# Shaping a helical minibinder against a trafficking protein

The starting design is a 77-residue helical minibinder that sits on a mostly helical face of its target, trafficking protein particle complex subunit 2-like protein from Rhabditomorpha.

Target sequence: MLGVVGFFIYAKENSRLFDSVNPRYAQQLLEIEMFTFCSLDIVDEKSTKASEMFLGQLYNDQKWRSFGYITNTGVRMILVLDATSAASLKDQEIRLIFKRFHGHYCNTISNPFYEIGTPMQSKWLDEGINDLYSISE

Starting binder sequence: NWSKEEEEMYKKQKEHYKKGFKILKRLEKKRPSKKELKEEVEELLEILEFMIKIRANPEVLQQLAEIIFAMEKEIRN

Backbone model:
Amino acid sequence: MLGVVGFFIYAKENSRLFDSVNPRYAQQLLEIEMFTFCSLDIVDEKSTKASEMFLGQLYNDQKWRSFGYITNTGVRMILVLDATSAASLKDQEIRLIFKRFHGHYCNTISNPFYEIGTPMQSKWLDEGINDLYSISE
Amino acid sequence: NWSKEEEEMYKKQKEHYKKGFKILKRLEKKRPSKKELKEEVEELLEILEFMIKIRANPEVLQQLAEIIFAMEKEIRN
């Protein structure tokens, strides 16, 4: 089973635009929140040297692996997988996940009533991540 | 746009969260001594106070409080 833990989007200035944690991991919210914040620090390091939007693996420990993606406008995306499942996924599969969510982000900000930089309420993002969680079960 | 104050708060958040994560990982790997528990409880209480001030997610706060309570119980035996 694929262990998708959560997906997070931050603005260039690191304000939280979207966050979702798979309900399967609800008892570990503290650890996941702290792990994700450690991962965000790595995005800053990798983005200065990046040649493409996909940053690859950001941070890991015994339980979790995070992967990063940064848009040309500086929006950061972090995918967190359980470590066992991260070892079973190919980079191309992870890249496709990010490309899909980048598209959902773009659809969300294309709404003329959306104020850039504010928390997102997006059917596209919600359905996309819930589909991903359903696969992981 | 970030103010100077907001930037400093973000840096403090990174420091507290990195410290908290290290403590959680150590607790998973080995059973700490009572001396280590007392030191770590003090550190976690400082982190909890910070997280309350920044209005962290209540469920996250509850989980940290439960860990601190369990550690304090272990100290008393």

Binder helix 1 runs along the target, with Y17 and F21 against target M34 and its neighbors, and K14 and K18 paired with target D41. Binder helix 3 meets target L29 and L30. All structures and binding effects here are computed, and none comes from an experiment.

Each step makes one change to the baseline, the best design so far. Residues belong to the binder unless marked as the target's.

## The patch around target L30

Step 1. What does L64D do on helix 3?

Prediction: Binding is much weaker. L64 rests against target L30, whereas the aspartate variant has no reliable docked position. A charge beside this nonpolar side chain is probably costly, because it gives up water without gaining a partner.

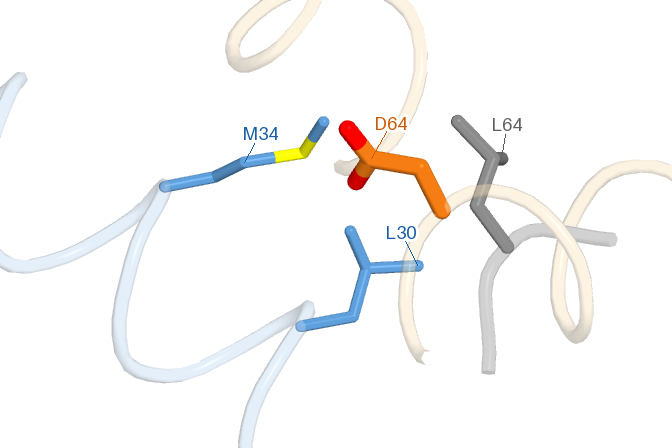
L64D overlaid on the baseline pose near target L30 and M34, with the old side chain gray, the new one orange and target residues blue. Only one of the repeated predictions is pictured each time, with dashes for its possible hydrogen bonds; a bond that most other predictions lack is treated as absent in the text.

Step 2. How does V60Y, also on helix 3, compare?

Prediction: Binding is about the same, so valine stays. Tyrosine keeps the contacts with target L29, L30 and E33 and adds a hydrogen bond to E33. M51 and Q63 gain contact with target L30, while Q63 stops packing against target L29. The site appears to have room for a ring, with no net benefit.

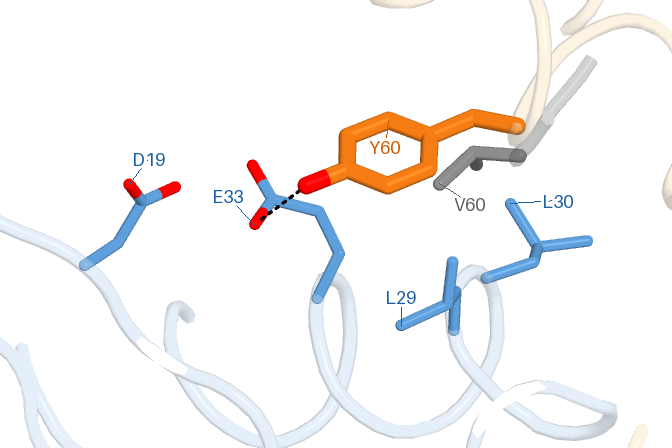
V60Y with target L29, L30 and E33.

Step 3. What follows from L24M on helix 1?

Prediction: Binding is weaker. Both side chains touch target L30 and E31, so the contacts do not explain the loss. Methionine is more flexible and may cost more to hold in place.

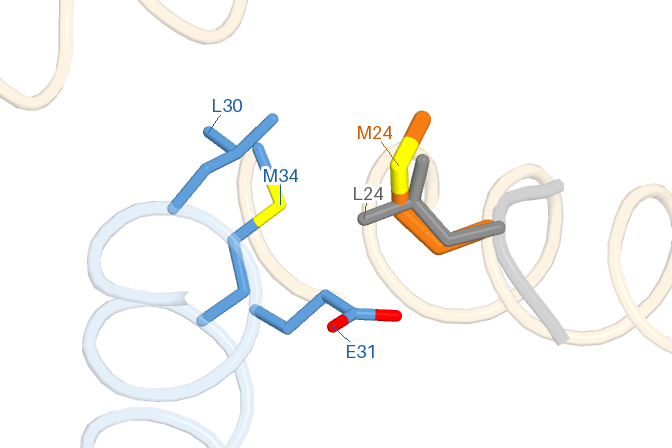
L24M with target L30, E31 and M34.

## Along helix 1

Step 4. How does the design respond to Q13F?

Prediction: Binding is far weaker. Glutamine lies against target F37, and although two aromatic rings can pair well, the phenylalanine variant cannot be placed with confidence. This position may need a polar tip.

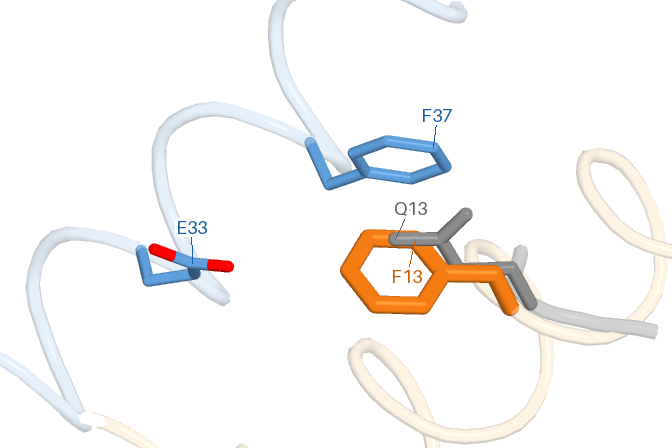
Q13F overlaid on the baseline pose near target E33 and F37.

Step 5. What happens with K14N?

Prediction: Binding weakens. Lysine lies against target F37 and forms a salt bridge with target D41. Asparagine offers only a hydrogen bond to D41, and K25 also loses its salt bridge with target E31. Lysine's length and charge both seem useful here.

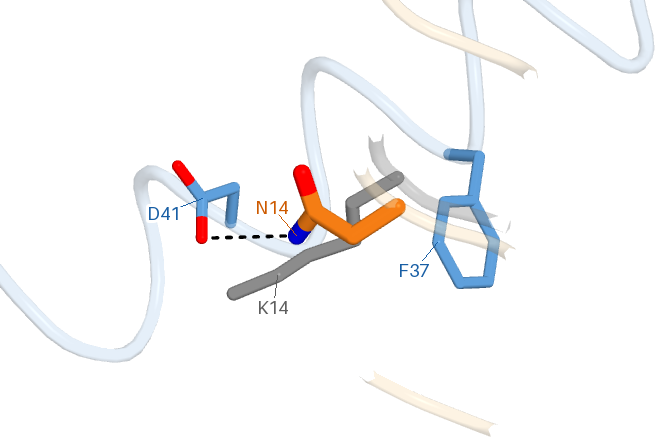
K14N with target F37 and D41.

Step 6. What is the effect of K25Y?

Prediction: Binding is much weaker. K25 forms salt bridges with target E31 and D61, while tyrosine only grazes target D61 and Q62. A rigid, neutral ring is probably a poor match for this acidic spot.

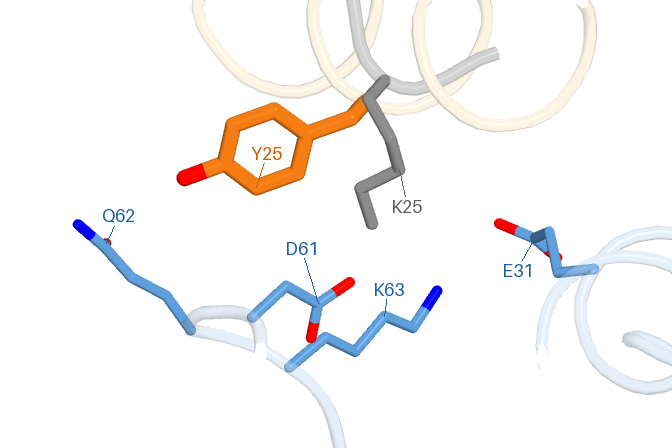
K25Y with target E31, D61, Q62 and K63.

Step 7. Where does E28Q leave the design?

Prediction: Binding is weaker. E28 sits near the like charge of target E31 but forms a salt bridge with target K63. Glutamine replaces the repulsion with a hydrogen bond to E31 and gives up the bridge, which is apparently worth more.

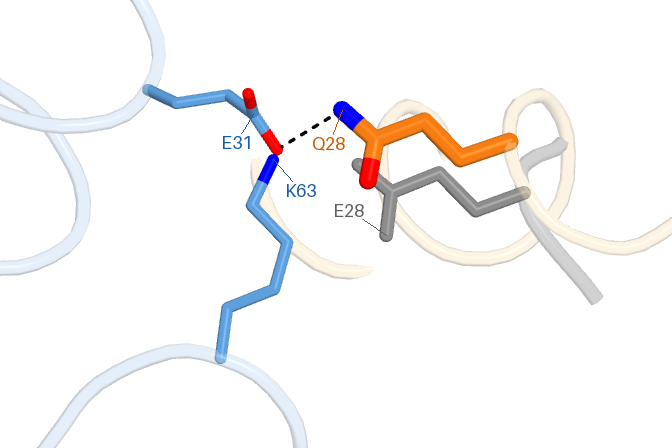
E28Q with target E31 and K63.

Step 8. How does Y17H fare?

Prediction: The variant binds far more weakly. Tyrosine covers target E33, M34 and F37 and hydrogen-bonds to E33. With histidine, no dependable complex emerges, perhaps because the smaller, more polar ring covers too little of this surface.

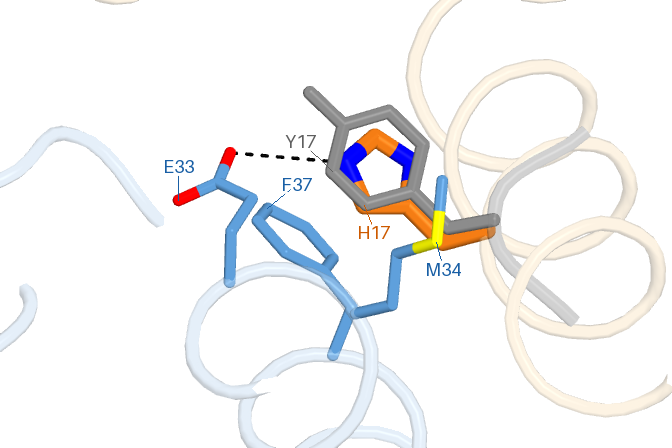
Y17H with target E33, M34 and F37.

Step 9. What does Q13L do?

Prediction: Binding is again much weaker. Glutamine's contact with target F37 gives way to an uncertain docking arrangement. Leucine and phenylalanine differ in shape but are both nonpolar, which points to lost polarity as the likely cause.

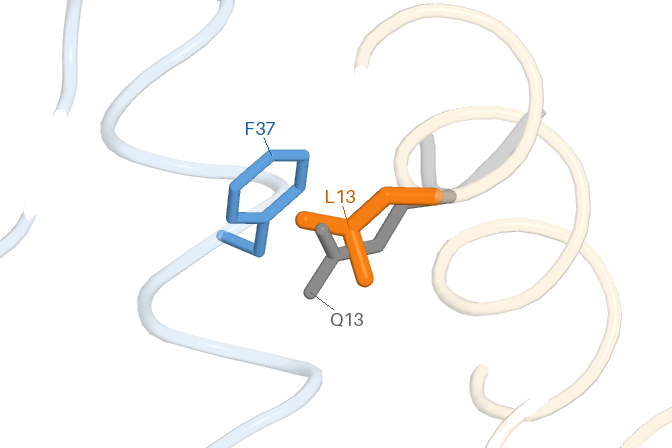
Q13L near target F37.

## The binder's N-terminal end

Step 10. What happens with W2N, at the start of helix 1?

Prediction: Binding is stronger, and this variant becomes the baseline. Tryptophan touches target E13 and N14 and hydrogen-bonds to the E13 backbone. Asparagine makes no lasting contact with the target, and Q63 stops packing against target L29.

These losses do not explain the gain. Asparagine often caps the start of a helix, so it may help the binder's own fold. In the new baseline, Y10 and K14 also interact with target D44.

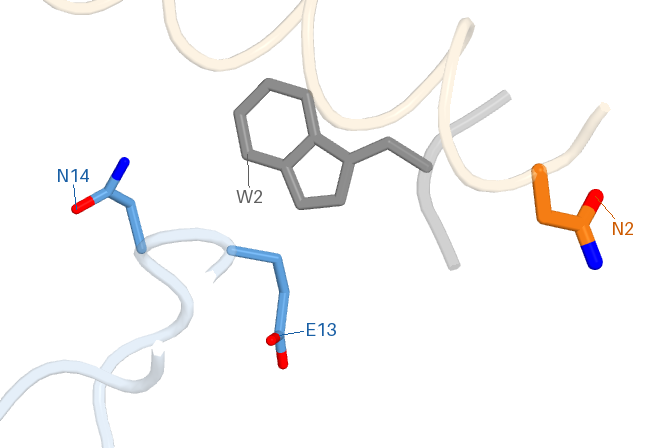
W2N with target E13 and N14.

Step 11. How does K14H compare with the baseline?

Prediction: Binding is weaker. Lysine now forms salt bridges with target D41 and D44. Histidine touches target F37 and D41 and hydrogen-bonds to the F37 backbone, and Q63 regains its packing against target L29, but the bridges disappear. As with asparagine, a shorter, largely neutral side chain seems unable to replace the charge.

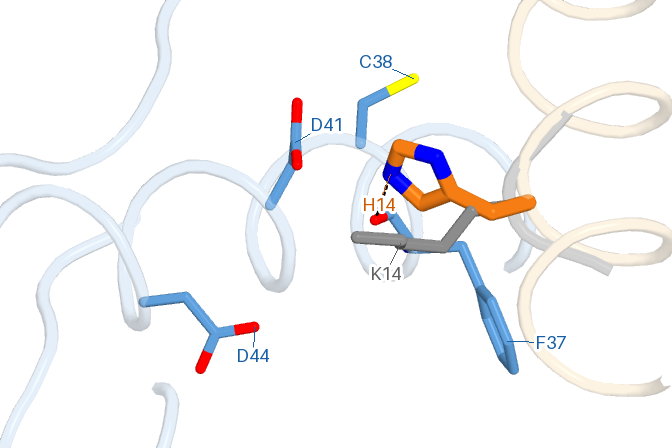
K14H with target F37, D41 and D44.

Step 12. What comes of Q13R?

Prediction: Binding is essentially unchanged, and glutamine stays. Arginine keeps the contact with target F37 and adds a salt bridge to target E33, but it also approaches positively charged target R16. These effects may cancel. Its tolerance here fits the idea that position 13 needs a polar end.

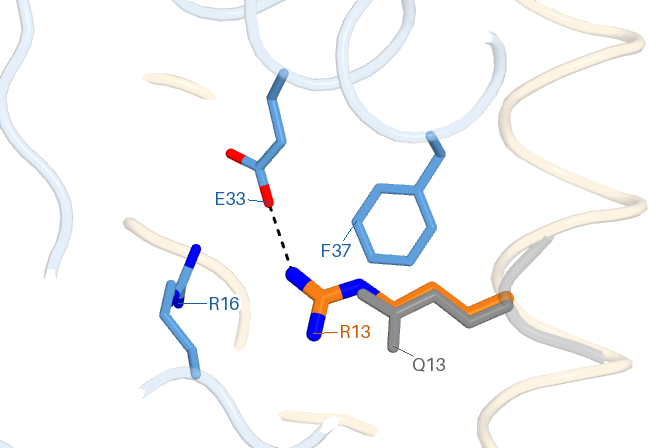
Q13R with target R16, E33 and F37.

Step 13. What is the result of Y10H?

Prediction: Binding weakens. Tyrosine touches target N14 and F37 and hydrogen-bonds to target D44. Histidine keeps only the N14 contact, and F21 loses touch with target E31. The smaller ring probably cannot span the same distance.

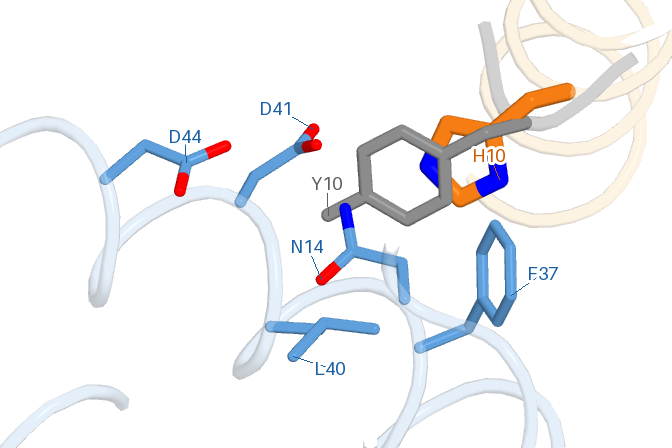
Y10H with target N14, F37 and D44.

## Across the interface of helices 1 and 3

Step 14. How does E28L fare on helix 1?

Prediction: Binding is far weaker, with no convincing bound arrangement. Leucine removes the repulsion with target E31 along with the salt bridge to target K63. Unlike glutamine, it cannot hydrogen-bond to either, which may explain the larger loss.

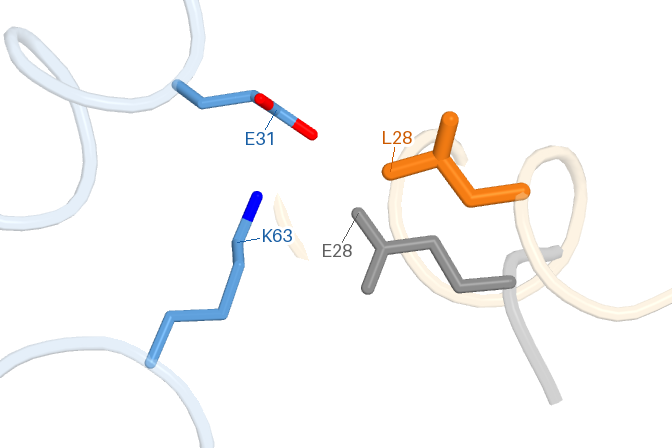
E28L with target E31 and K63.

Step 15. What does F21K do in the middle of helix 1?

Prediction: The variant binds much more weakly. Phenylalanine nestles among target E31, M34, F35, C38, Y59 and D61, whereas the lysine variant has no well-defined placement. Despite the nearby acids, this largely hydrophobic site seems to need a ring's broad nonpolar surface.

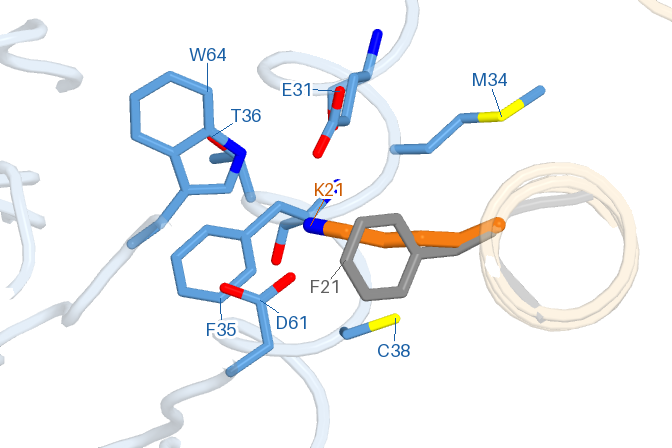
F21K overlaid on the baseline pose near target E31, M34, F35, C38 and D61.

Step 16. What is the effect of V60L on helix 3?

Prediction: Binding is stronger, and the change joins W2N in the baseline. Valine by now touches only target L29 and L30. Leucine keeps these and reaches target E33, while Y10 gains packing against target D44. Tyrosine also reached E33 without benefit, though on an earlier baseline, so leucine's shape may matter more than added size.

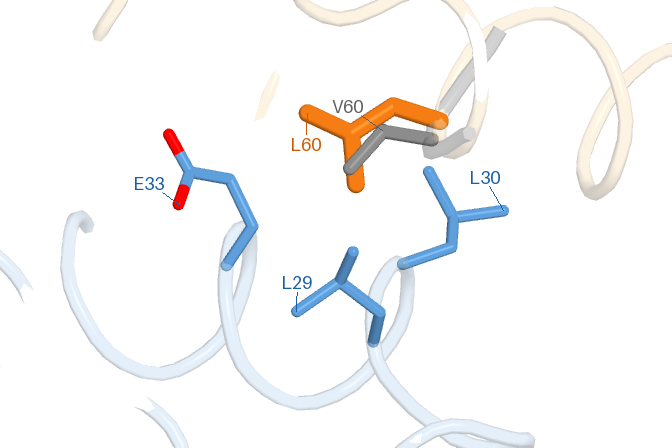
V60L with target L29, L30 and E33.

Step 17. How does the design respond to Y17E?

Prediction: Binding is much weaker. Tyrosine's cover over target E33, M34 and F37 is replaced by no trustworthy arrangement. Like histidine, glutamate offers less nonpolar surface, and it may also repel target E33.

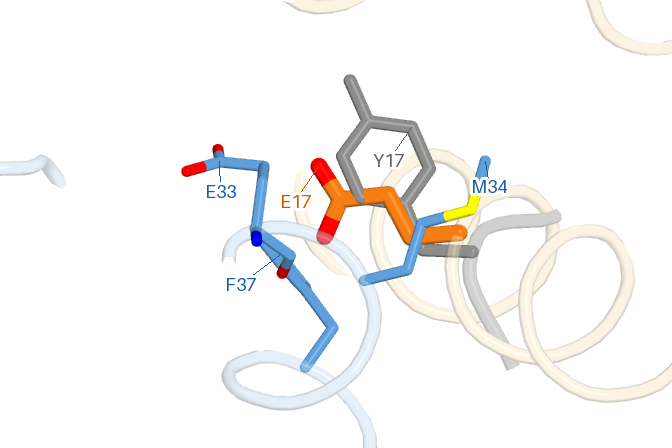
Y17E overlaid on the baseline pose near target E33, M34 and F37.

Step 18. What follows from L64F?

Prediction: Binding is far weaker. Leucine contacts target L30, but the phenylalanine variant does not dock reliably. Since aspartate also causes a large loss, the position probably needs both nonpolar character and a particular size.

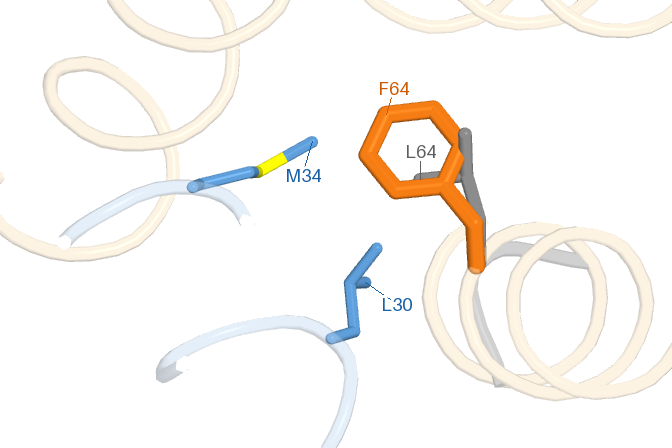
L64F overlaid on the baseline pose near target L30 and M34.

Step 19. How does Y10Q compare?

Prediction: Binding is weaker. Tyrosine touches target N14, F37 and D44 and hydrogen-bonds to D44. Glutamine touches only target S15, though K14 gains contact with target F37. As with histidine, tyrosine's reach seems to be what is missing.

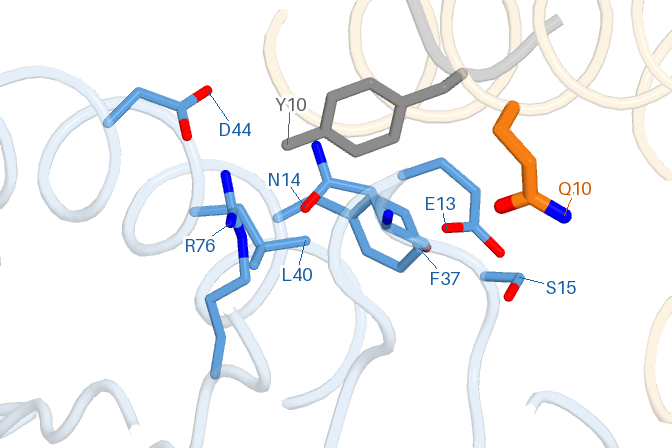
Y10Q with target N14, S15, F37 and D44.

## The whole interface

The best design is W2N+V60L. Its interface is modelled with confidence, and its predicted binding is much stronger than that of the starting design.

Final binder sequence: NNSKEEEEMYKKQKEHYKKGFKILKRLEKKRPSKKELKEEVEELLEILEFMIKIRANPELLQQLAEIIFAMEKEIRN

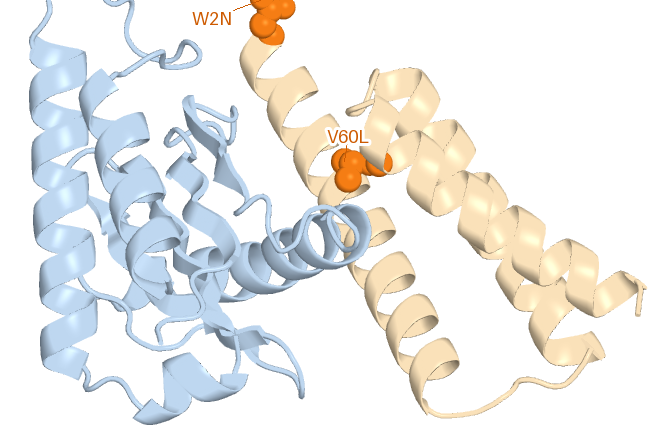
The final complex, with the target pale blue, the binder pale orange and the changed side chains as orange spheres.

The predictions favor a hydrophobic center, with F21 against target M34, F35 and C38, and Y17 over target M34 and F37. Around target L30 they favor leucine at positions 24, 60 and 64. Toward the binder's N-terminus, they favor tyrosine at 10 to reach target D44, and asparagine over tryptophan at 2, even without a steady target contact.

At the edges, the predictions favor matched charges: K14 toward target D41 and D44, K25 near target D61, and E28 toward target K63. K18 also pairs with target D41, and Q63 hydrogen-bonds to the target backbone, though neither is varied here. Position 13 suits a long polar side chain such as glutamine or arginine.

The changes to avoid, on these predictions, are charges at 17, 21 or 64, nonpolar side chains at 13 or 28, histidine at 10, 14 or 17, and aromatic rings at 25 or 64.